# Minibinder design against a Syntrophorhabdus helix-turn-helix domain

An isoleucine on one of the target's helices marked this site, with a lysine just before it and another a turn earlier. The site also took in a histidine-threonine-methionine loop and the helix that followed. The target was a helix-turn-helix domain protein from an unclassified Syntrophorhabdus, possibly one domain of a longer chain, and the binder was a 90-residue helical miniprotein. All structures and binding outcomes here were computed rather than measured.

Target sequence: MKEVKIDYKRIPNCLRKCRKIAGYSQKQVALLLGIENAGMISRWENGSCFPSPVNIFRLAAVYHTMADALYIDLLRAVRREIQARRNQLEARRELVPE

Starting binder: MDKEEIRELIEEAERELARTSDKKGASRRLSRLVTEMLEILFEHGNEEARHAKAAYYALLSDDDLNDKQTIRIFRSILRELIRLLKKVIQ

A model of the two together, with the target as the first chain:
Amino acid sequence: MKEVKIDYKRIPNCLRKCRKIAGYSQKQVALLLGIENAGMISRWENGSCFPSPVNIFRLAAVYHTMADALYIDLLRAVRREIQARRNQLEARRELVPE
Amino acid sequence: MDKEEIRELIEEAERELARTSDKKGASRRLSRLVTEMLEILFEHGNEEARHAKAAYYALLSDDDLNDKQTIRIFRSILRELIRLLKKVIQ
């Protein structure tokens, strides 16, 4: 089975969906986060970049959701990637406990 | 959270379900109730809550749902969480 490849040019996320559920504009989210540039919300939603780790938790609070819910598909993709690597290393006997 | 606080949350959730379908603010209120109830259920080791969590994550990741469908699915999840949470405080 071929390795799952993550295209980081567009980071998959649920930020826009979560914002719409919460009923906020991008400007209102920026205000709640204390960010002067609402364009950052748009860039996060488009998957152009990540929020800082603290801002991910702030967004979860703003949207009344769990932090990992904001990035469900990314989490699933990373889990697949790590499991594939784990399987490969186990087949080579490189993860035997010390 | 003590039993009285959990009972108050259940009553709030029941009031939300008793509202007629209403677009203004409903999804925000439902999201908060669902996530708070999931957190409580997991803190109490309730494994039945896993199916409700999976449904919630599927709701969030489905780009094809309109607002009415989203609210309907939220309400379905909330009904199940109320059922489970009532068992916790018995």
């Amino acid at each position: 089975m071929k390795e799952v490849k993550i295209d980081y040019k567009r980071i998959p996320n649920c930020l826009r969906k979560c914002r719409k559920i919460a009923g906020y504009s991008q400007k209102q989210v920026a205000l709640l986060l204390g960010i002067e540039n609402a364009g950052m919300i748009s860039r996060w939603e488009n998957g152009s970049c990540f929020p800082s780790p603290v801002n991910i938790f702030r967004l979860a609070a703003v949207y009344h959701t769990m932090a990992d819910a904001l990035y469900i598909d990314l989490l699933r993709a990373v889990r697949r990637e790590i499991q594939a690597r784990r399987n490969q290393l186990e087949a080579r006997r490189e993860l035997v406990p010390e | 959270m003590d039993k009285e606080e959990i009972r108050e949350l259940i009553e709030e959730a029941e009031r939300e379900l008793a509202r007629t379908s209403d677009k203004k603010g409903a999804s925000r209120r439902l999201s908060r109730l669902v996530t708070e109830m999931l957190e409580i259920l997991f803190e109490h080791g309730n494994e039945e809550a896993r199916h409700a969590k999976a449904a919630y994550y599927a709701l969030l990741s489905d780009d094809d749902l309109n607002d009415k469908q989203t609210i309907r699915i939220f309400r379905s999840i909330l009904r199940e969480l109320i059922r489970l949470l009532k068992k916790v405080i018995q």

In the starting model, the binder's helix 2 ran from target I21 and A22 to target H64 and T65. Helix 3 faced target C18 and the stretch from T65 to I72, while helix 4 touched target I21. Each candidate was made from the best design so far, called the working design, and compared with it. All mutations were in the binder.

## 1. T35->S and L59->F

If T35->S and L59->F were made together, the model predicted, the binder would bind far worse. Serine at this helix 2 position kept the hydrogen bond to the backbone of target H64 but, lacking threonine's methyl group, no longer packed against target T65. On helix 3, F59 kept its backbone hydrogen bond to target K17 and added packing against target K17 and I21.

Elsewhere, binder L60 lost target C18 and I72, and binder S31 lost its bond to the target H64 backbone. The bulky ring may have displaced its neighbours, but the two mutations could not be judged separately. Neither was kept.

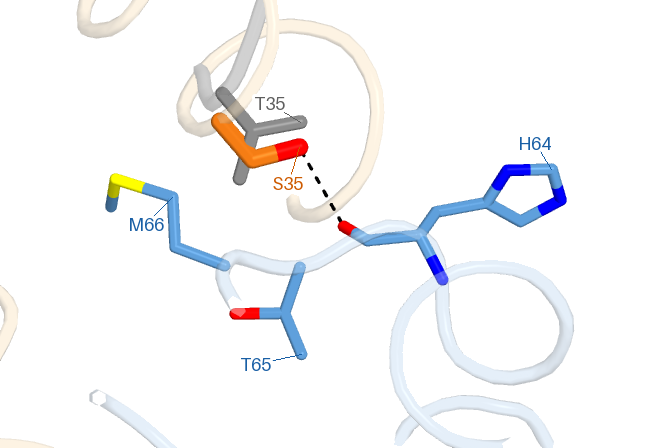
T35->S near target H64, T65 and M66, with the old side chain in gray, the new one in orange and target residues in blue. Throughout, dashed lines are the polar contacts of just the one model drawn; the text follows the consensus of the predictions, so the two can differ.

## 2. D2->T

In the D2->T variant, predicted binding was essentially preserved. This position lay in the loop at the binder's N-terminus, where neither residue made steady contact with the target. The starting design remained the working design.

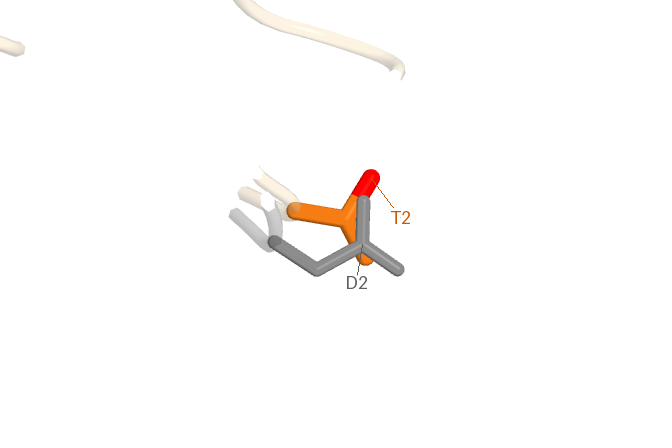
D2->T, with no target residue close enough to draw.

## 3. Y57->R and L60->I

The binder carrying Y57->R and L60->I, both on helix 3, was predicted to underperform the working design by a wide margin. Y57 had lain against target M66, D68, A69 and I72 and hydrogen-bonded to D68. Arginine formed a salt bridge with target D68 but kept only the packing on I72, and brought its positive charge close to target R79.

L60 had packed against target C18 and I72, whereas isoleucine met target C14 and C18. Binder Y56 also lost its hydrogen bond to target T65. Lost packing and charge repulsion were both plausible causes, and the pair was dropped.

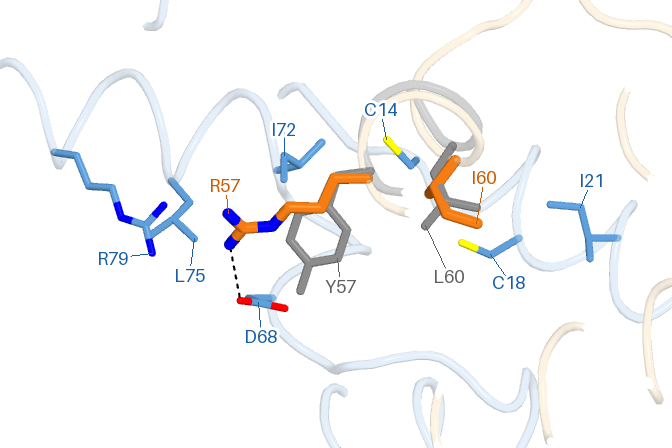
Y57->R and L60->I among target C14, C18, I21, D68, I72, L75 and R79.

## 4. R28->K

With R28->K on helix 2, the binder was expected to bind about equally well. Arginine had packed against target A22 and Y24 and hydrogen-bonded to the backbone at target I21 and A22. Lysine kept only the packing on A22, and binder S27 and S31 lost their bonds to the target backbone too. These contacts apparently contributed little. R28 stayed.

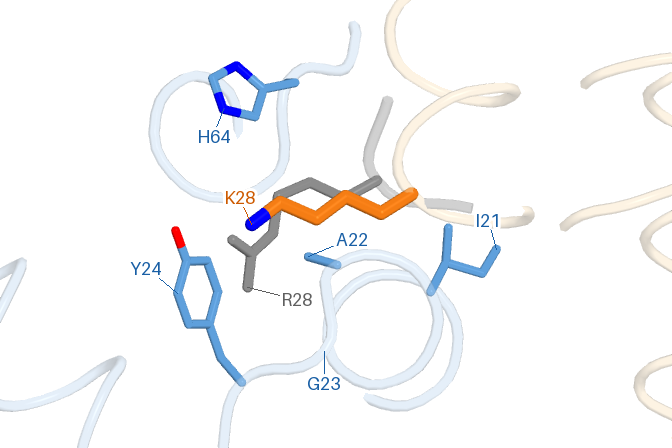
R28->K beside target I21, A22, G23, Y24 and H64.

## 5. L60->N

In the L60->N variant, the predicted interaction was greatly weakened. Leucine had reached from helix 3 to target C18 and I72. With asparagine, the binder could not be placed reliably, so no new contacts could be read. An amide of similar size probably suited this nonpolar patch poorly, since burying it would cost hydrogen bonds to water. L60 was retained.

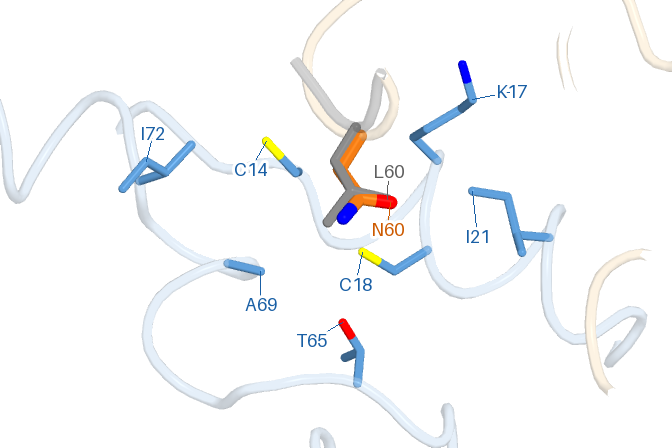
L60->N with target C14, K17, C18, I21, T65, A69 and I72.

## 6. Y57->I

Carrying Y57->I, the binder fell plainly behind the working design in predicted binding. Isoleucine still packed against target A69 and I72 but lost target M66 and D68, including the hydrogen bond. Binder K53 picked up those two residues, while binder L60 lost target I72. Hydrophobicity alone seemed insufficient here: tyrosine offered both a broad ring and a hydroxyl, a combination that isoleucine and arginine lacked. Y57 stayed.

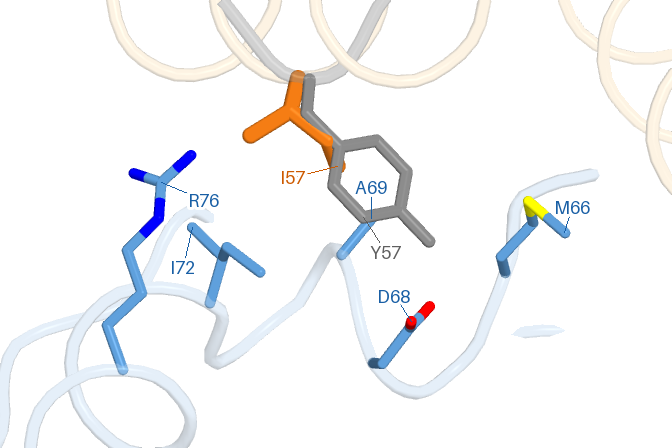
Y57->I facing target M66, D68, A69, I72 and R76.

## 7. T70->D

If T70->D was made, the binder was predicted to bind better. Threonine on helix 4 had only grazed target K17, whereas aspartate formed a salt bridge with it. Binder D67 also paired with target K20, and binder L60 exchanged target I72 for C14. Binder S27 and S31 lost their bonds to the target backbone.

A negative charge facing the target's lysines was the likeliest source of the gain. This candidate became the working design.

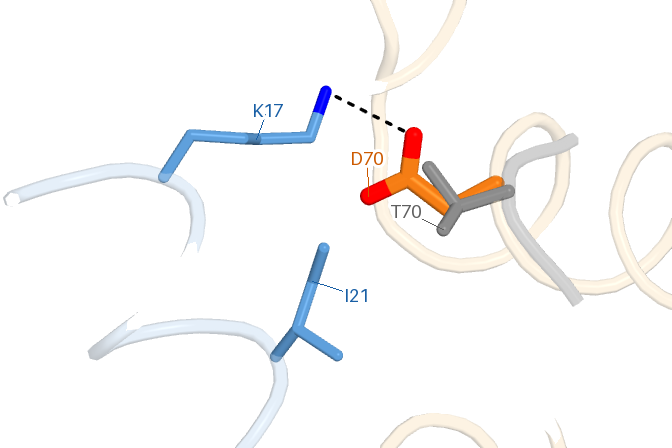
T70->D next to target K17 and I21.

## 8. D70->Q

In the D70->Q variant, the modelled interaction was weakened. Glutamine lost the salt bridge and merely brushed target K17 and I21. Packing also shifted around binder S27, R28 and L60. With threonine and glutamine both trailing aspartate, the position appeared to need charge as well as polarity. D70 was kept.

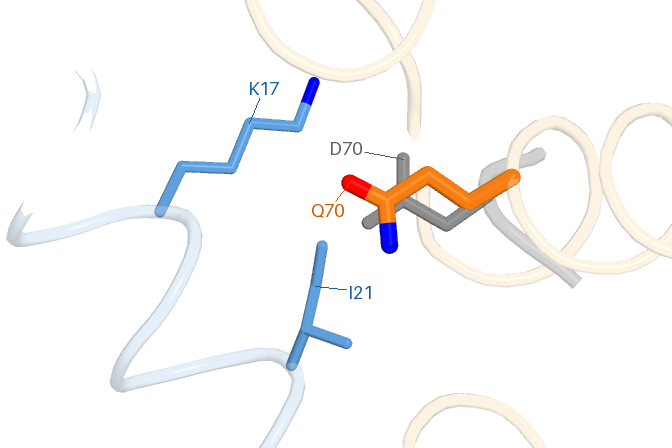
D70->Q next to target K17 and I21.

## 9. V88->I

A binder carrying V88->I matched the working design in predicted binding. Near the end of helix 4, neither side chain had a steady target contact, leaving the extra carbon nothing to act on at the interface. The mutation was not adopted.

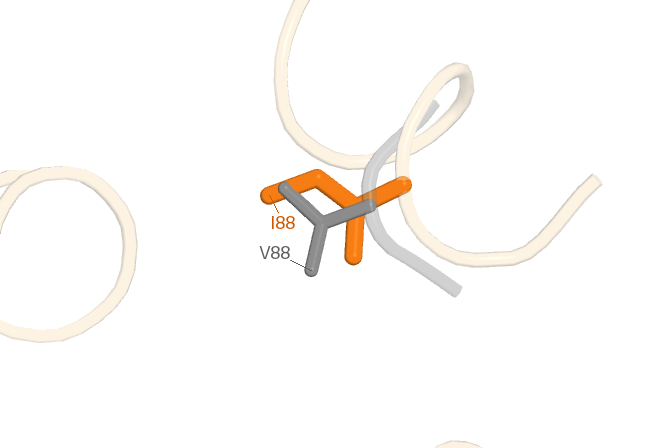
V88->I, with no target residue within drawing range.

## 10. S27->A

With S27->A in place, the binder was expected to bind about as well as before. Serine on helix 2 had packed against target I21, and alanine touched it only lightly. The hydroxyl had already lost its hydrogen bond in the working design, which may explain why it was dispensable. S27 remained.

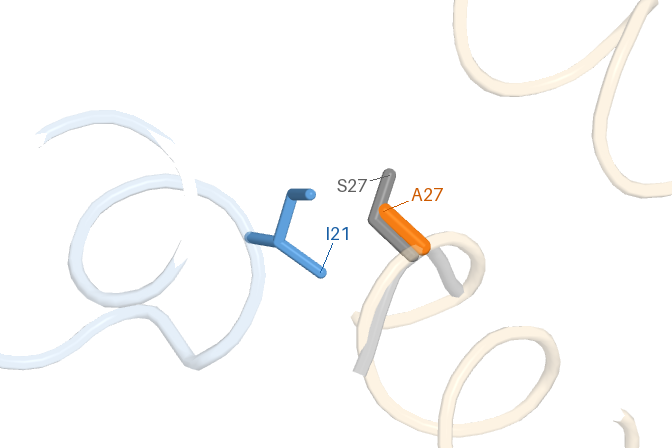
S27->A beside target I21.

## 11. S27->A and Y56->M

In the variant combining S27->A and Y56->M, predicted binding was weakened. This time A27 packed against target I21, as serine had. On helix 3, Y56 had hydrogen-bonded to target T65 and packed against target M66, but methionine lost the bond and scarcely reached M66. Binder L38 and F42 met target M66 instead, while the salt bridge from binder D67 and the contact of binder L60 with target C14 disappeared.

Because S27->A alone had been neutral, losing the tyrosine was the likelier cause. Neither mutation was carried forward.

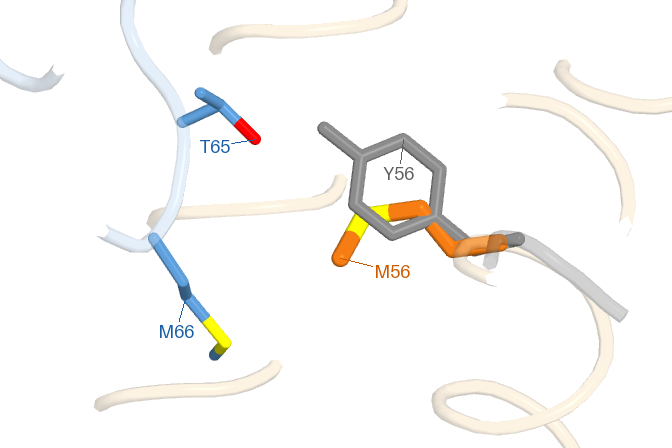
Y56->M near target T65 and M66.

## 12. R28->K

The binder carrying R28->K, now alongside D70, again matched the working design in predicted binding. Lysine kept the packing against target A22 and gave up target Y24 and the backbone bond to target I21. Either long, positive side chain seemed adequate here, and R28 was left in place.

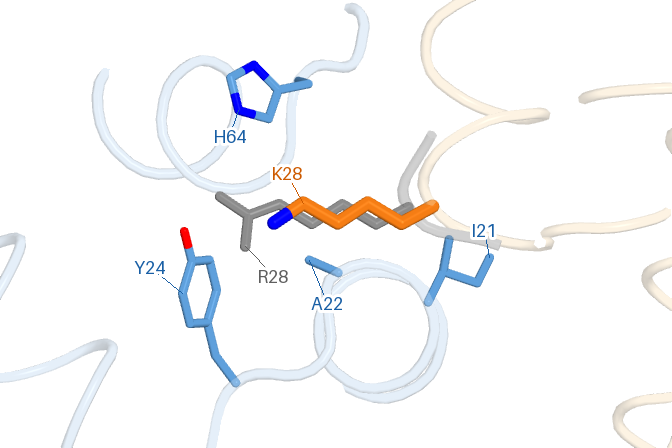
R28->K beside target I21, A22, Y24 and H64.

## 13. S31->A and I89->V

If S31->A and I89->V were made, the model predicted, binding would stay about the same. Position 31 on helix 2 only skimmed target I21 and H64 with either small residue. Position 89, at the end of helix 4, had no steady target contact before or after. The working design was unchanged.

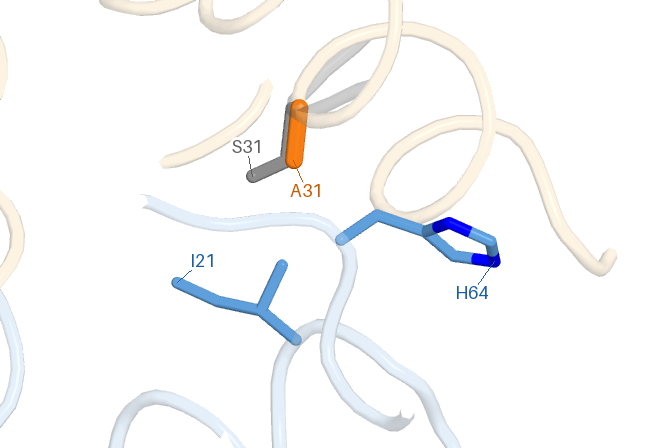
S31->A near target I21 and H64.

## 14. F74->A

In the F74->A variant, the predicted interaction was severely weakened. The phenylalanine on helix 4 had packed against target I21, which alanine could not reach. Binder Y56 also lost target T65 and M66, and binder L60 lost target C14. New bonds from binder S31 to the backbone of target Y63 and H64, and packing of binder L38 on target M66, did not compensate.

The ring probably shielded the target's isoleucine from water and may also have braced the binder's helices. F74 was retained.

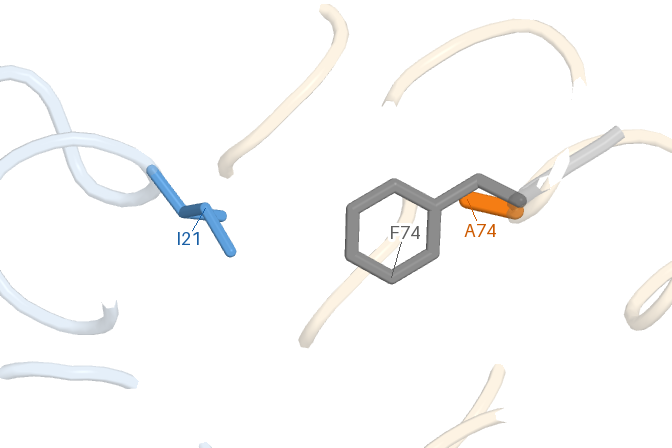
F74->A opposite target I21.

## 15. D67->M

Carrying D67->M, the binder was level with the working design in predicted binding. Aspartate on helix 4 had formed a salt bridge with target K20, while methionine made only glancing contact with target K20 and I21. Binder D64 and L65 gained contacts with target K17, and binder S27 regained its bond to the target I21 backbone. Either these offset the loss or this bridge mattered less than the one from binder D70. D67 stayed.

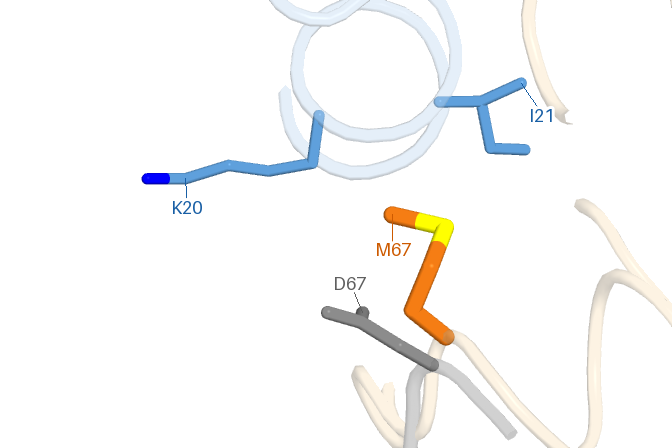
D67->M near target K20 and I21.

## 16. A55->K and S61->R

With A55->K and S61->R on helix 3, the binder was predicted to bind better. Position 55 had no steady target contact with either residue. S61 had barely reached target C14, I72 and D73, but arginine packed against target I72 and R76 and formed a salt bridge with D73, despite the nearby like charge of R76. Binder L60 regained target I72 and binder S31 its bond to target H64, while binder L59 lost its backbone bond to target K17.

The contacts pointed to R61, whose long side chain could supply both packing and charge, but neither mutation was tested alone. Both entered the working design.

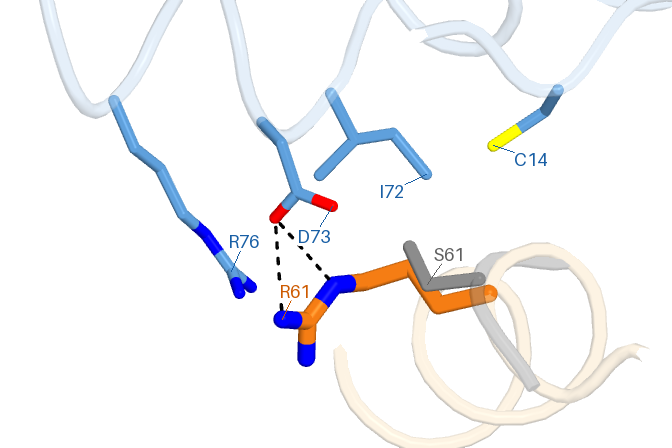
S61->R with target C14, I72, D73 and R76.

## 17. D62->N

In the D62->N variant, modelled binding was preserved. This residue, in the loop after helix 3, hydrogen-bonded to target K17 through its backbone, and asparagine did the same. That bond needed no side-chain charge, which probably explained the tolerance. D62 remained.

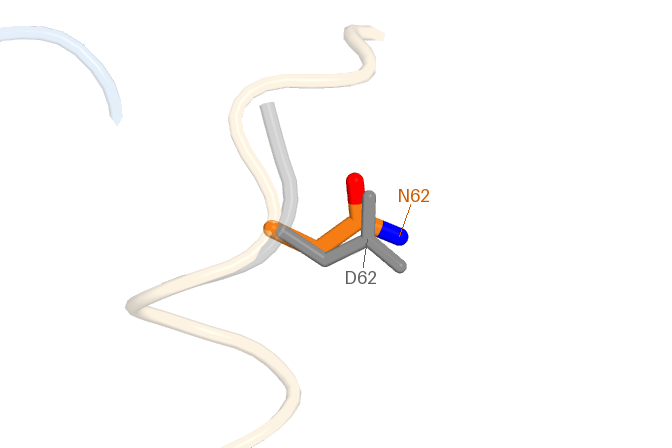
D62->N, shown without any target residue.

## 18. D63->S

The binder carrying D63->S was predicted to fall far short of the working design. Aspartate in the same loop had hardly touched target K17, and serine actually gained a backbone hydrogen bond to it, as did binder L60. However, binder D62 lost its bond to that lysine, binder D70 lost its salt bridge to it, and binder Y56 left target M66, which binder F42 now met.

The direct contacts of position 63 did not explain so large a drop. The aspartate may have held the loop in shape or added to the negative charge around the lysine. It was kept.

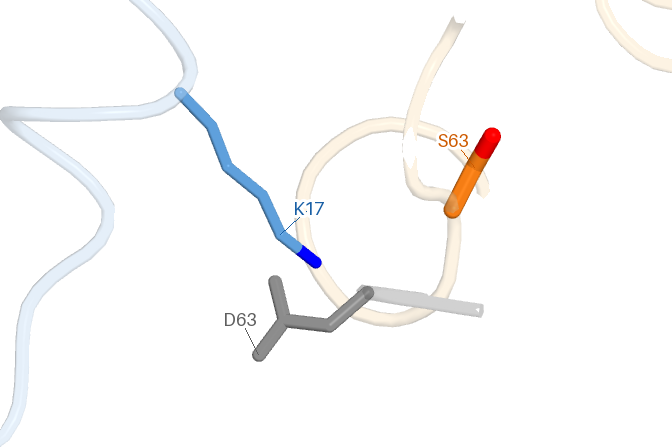
D63->S near target K17, with the old binder laid onto the new pose.

## The final design

Candidate 16 was the best overall, carrying A55->K, S61->R and T70->D. It was predicted to bind better than the starting design, and its interface was modelled with confidence.

Final binder: MDKEEIRELIEEAERELARTSDKKGASRRLSRLVTEMLEILFEHGNEEARHAKAKYYALLRDDDLNDKQDIRIFRSILRELIRLLKKVIQ

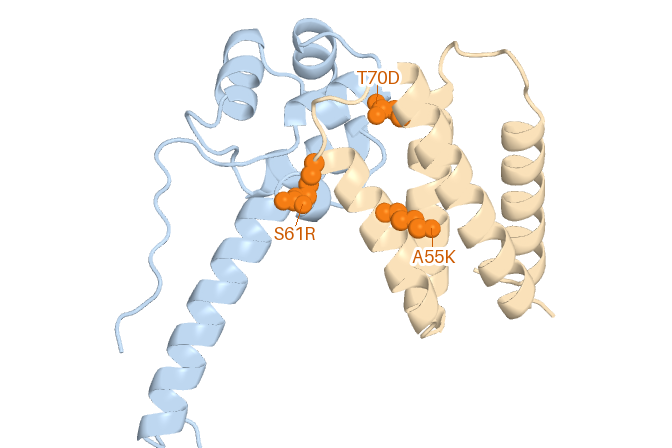
The whole final complex, with the target in pale blue, the binder in pale orange and the side chains that differ from the start as orange spheres.

## What the predictions favored

The predictions favored a hydrophobic centre with matched charges on either side. At the centre, they preferred leucine at binder position 60 against target C14, C18, A69 and I72, and a large ring at 74 against target I21. Tyrosines at 56 and 57 combined packing with hydrogen bonds to target T65 and D68, respectively, although the evidence for 56 came from a paired mutation.

On one side, an acidic residue at binder position 70 met target K17 and, in the final model, K20. Aspartate at 63 was also favored despite its slight contact. On the other side, arginine at 61 reached target D73, with the caveat that it arrived together with K55. The substitutions tried at binder positions 27, 28, 31, 62 and 67 were tolerated, as were those near the termini.

The predictions argued against a polar residue at 60, trimming the ring at 74, replacing either tyrosine, and removing the aspartate at 63 or 70. The pairs T35->S with L59->F and Y57->R with L60->I were also disfavored, a reminder that new contacts did not ensure better predicted binding when existing packing was lost.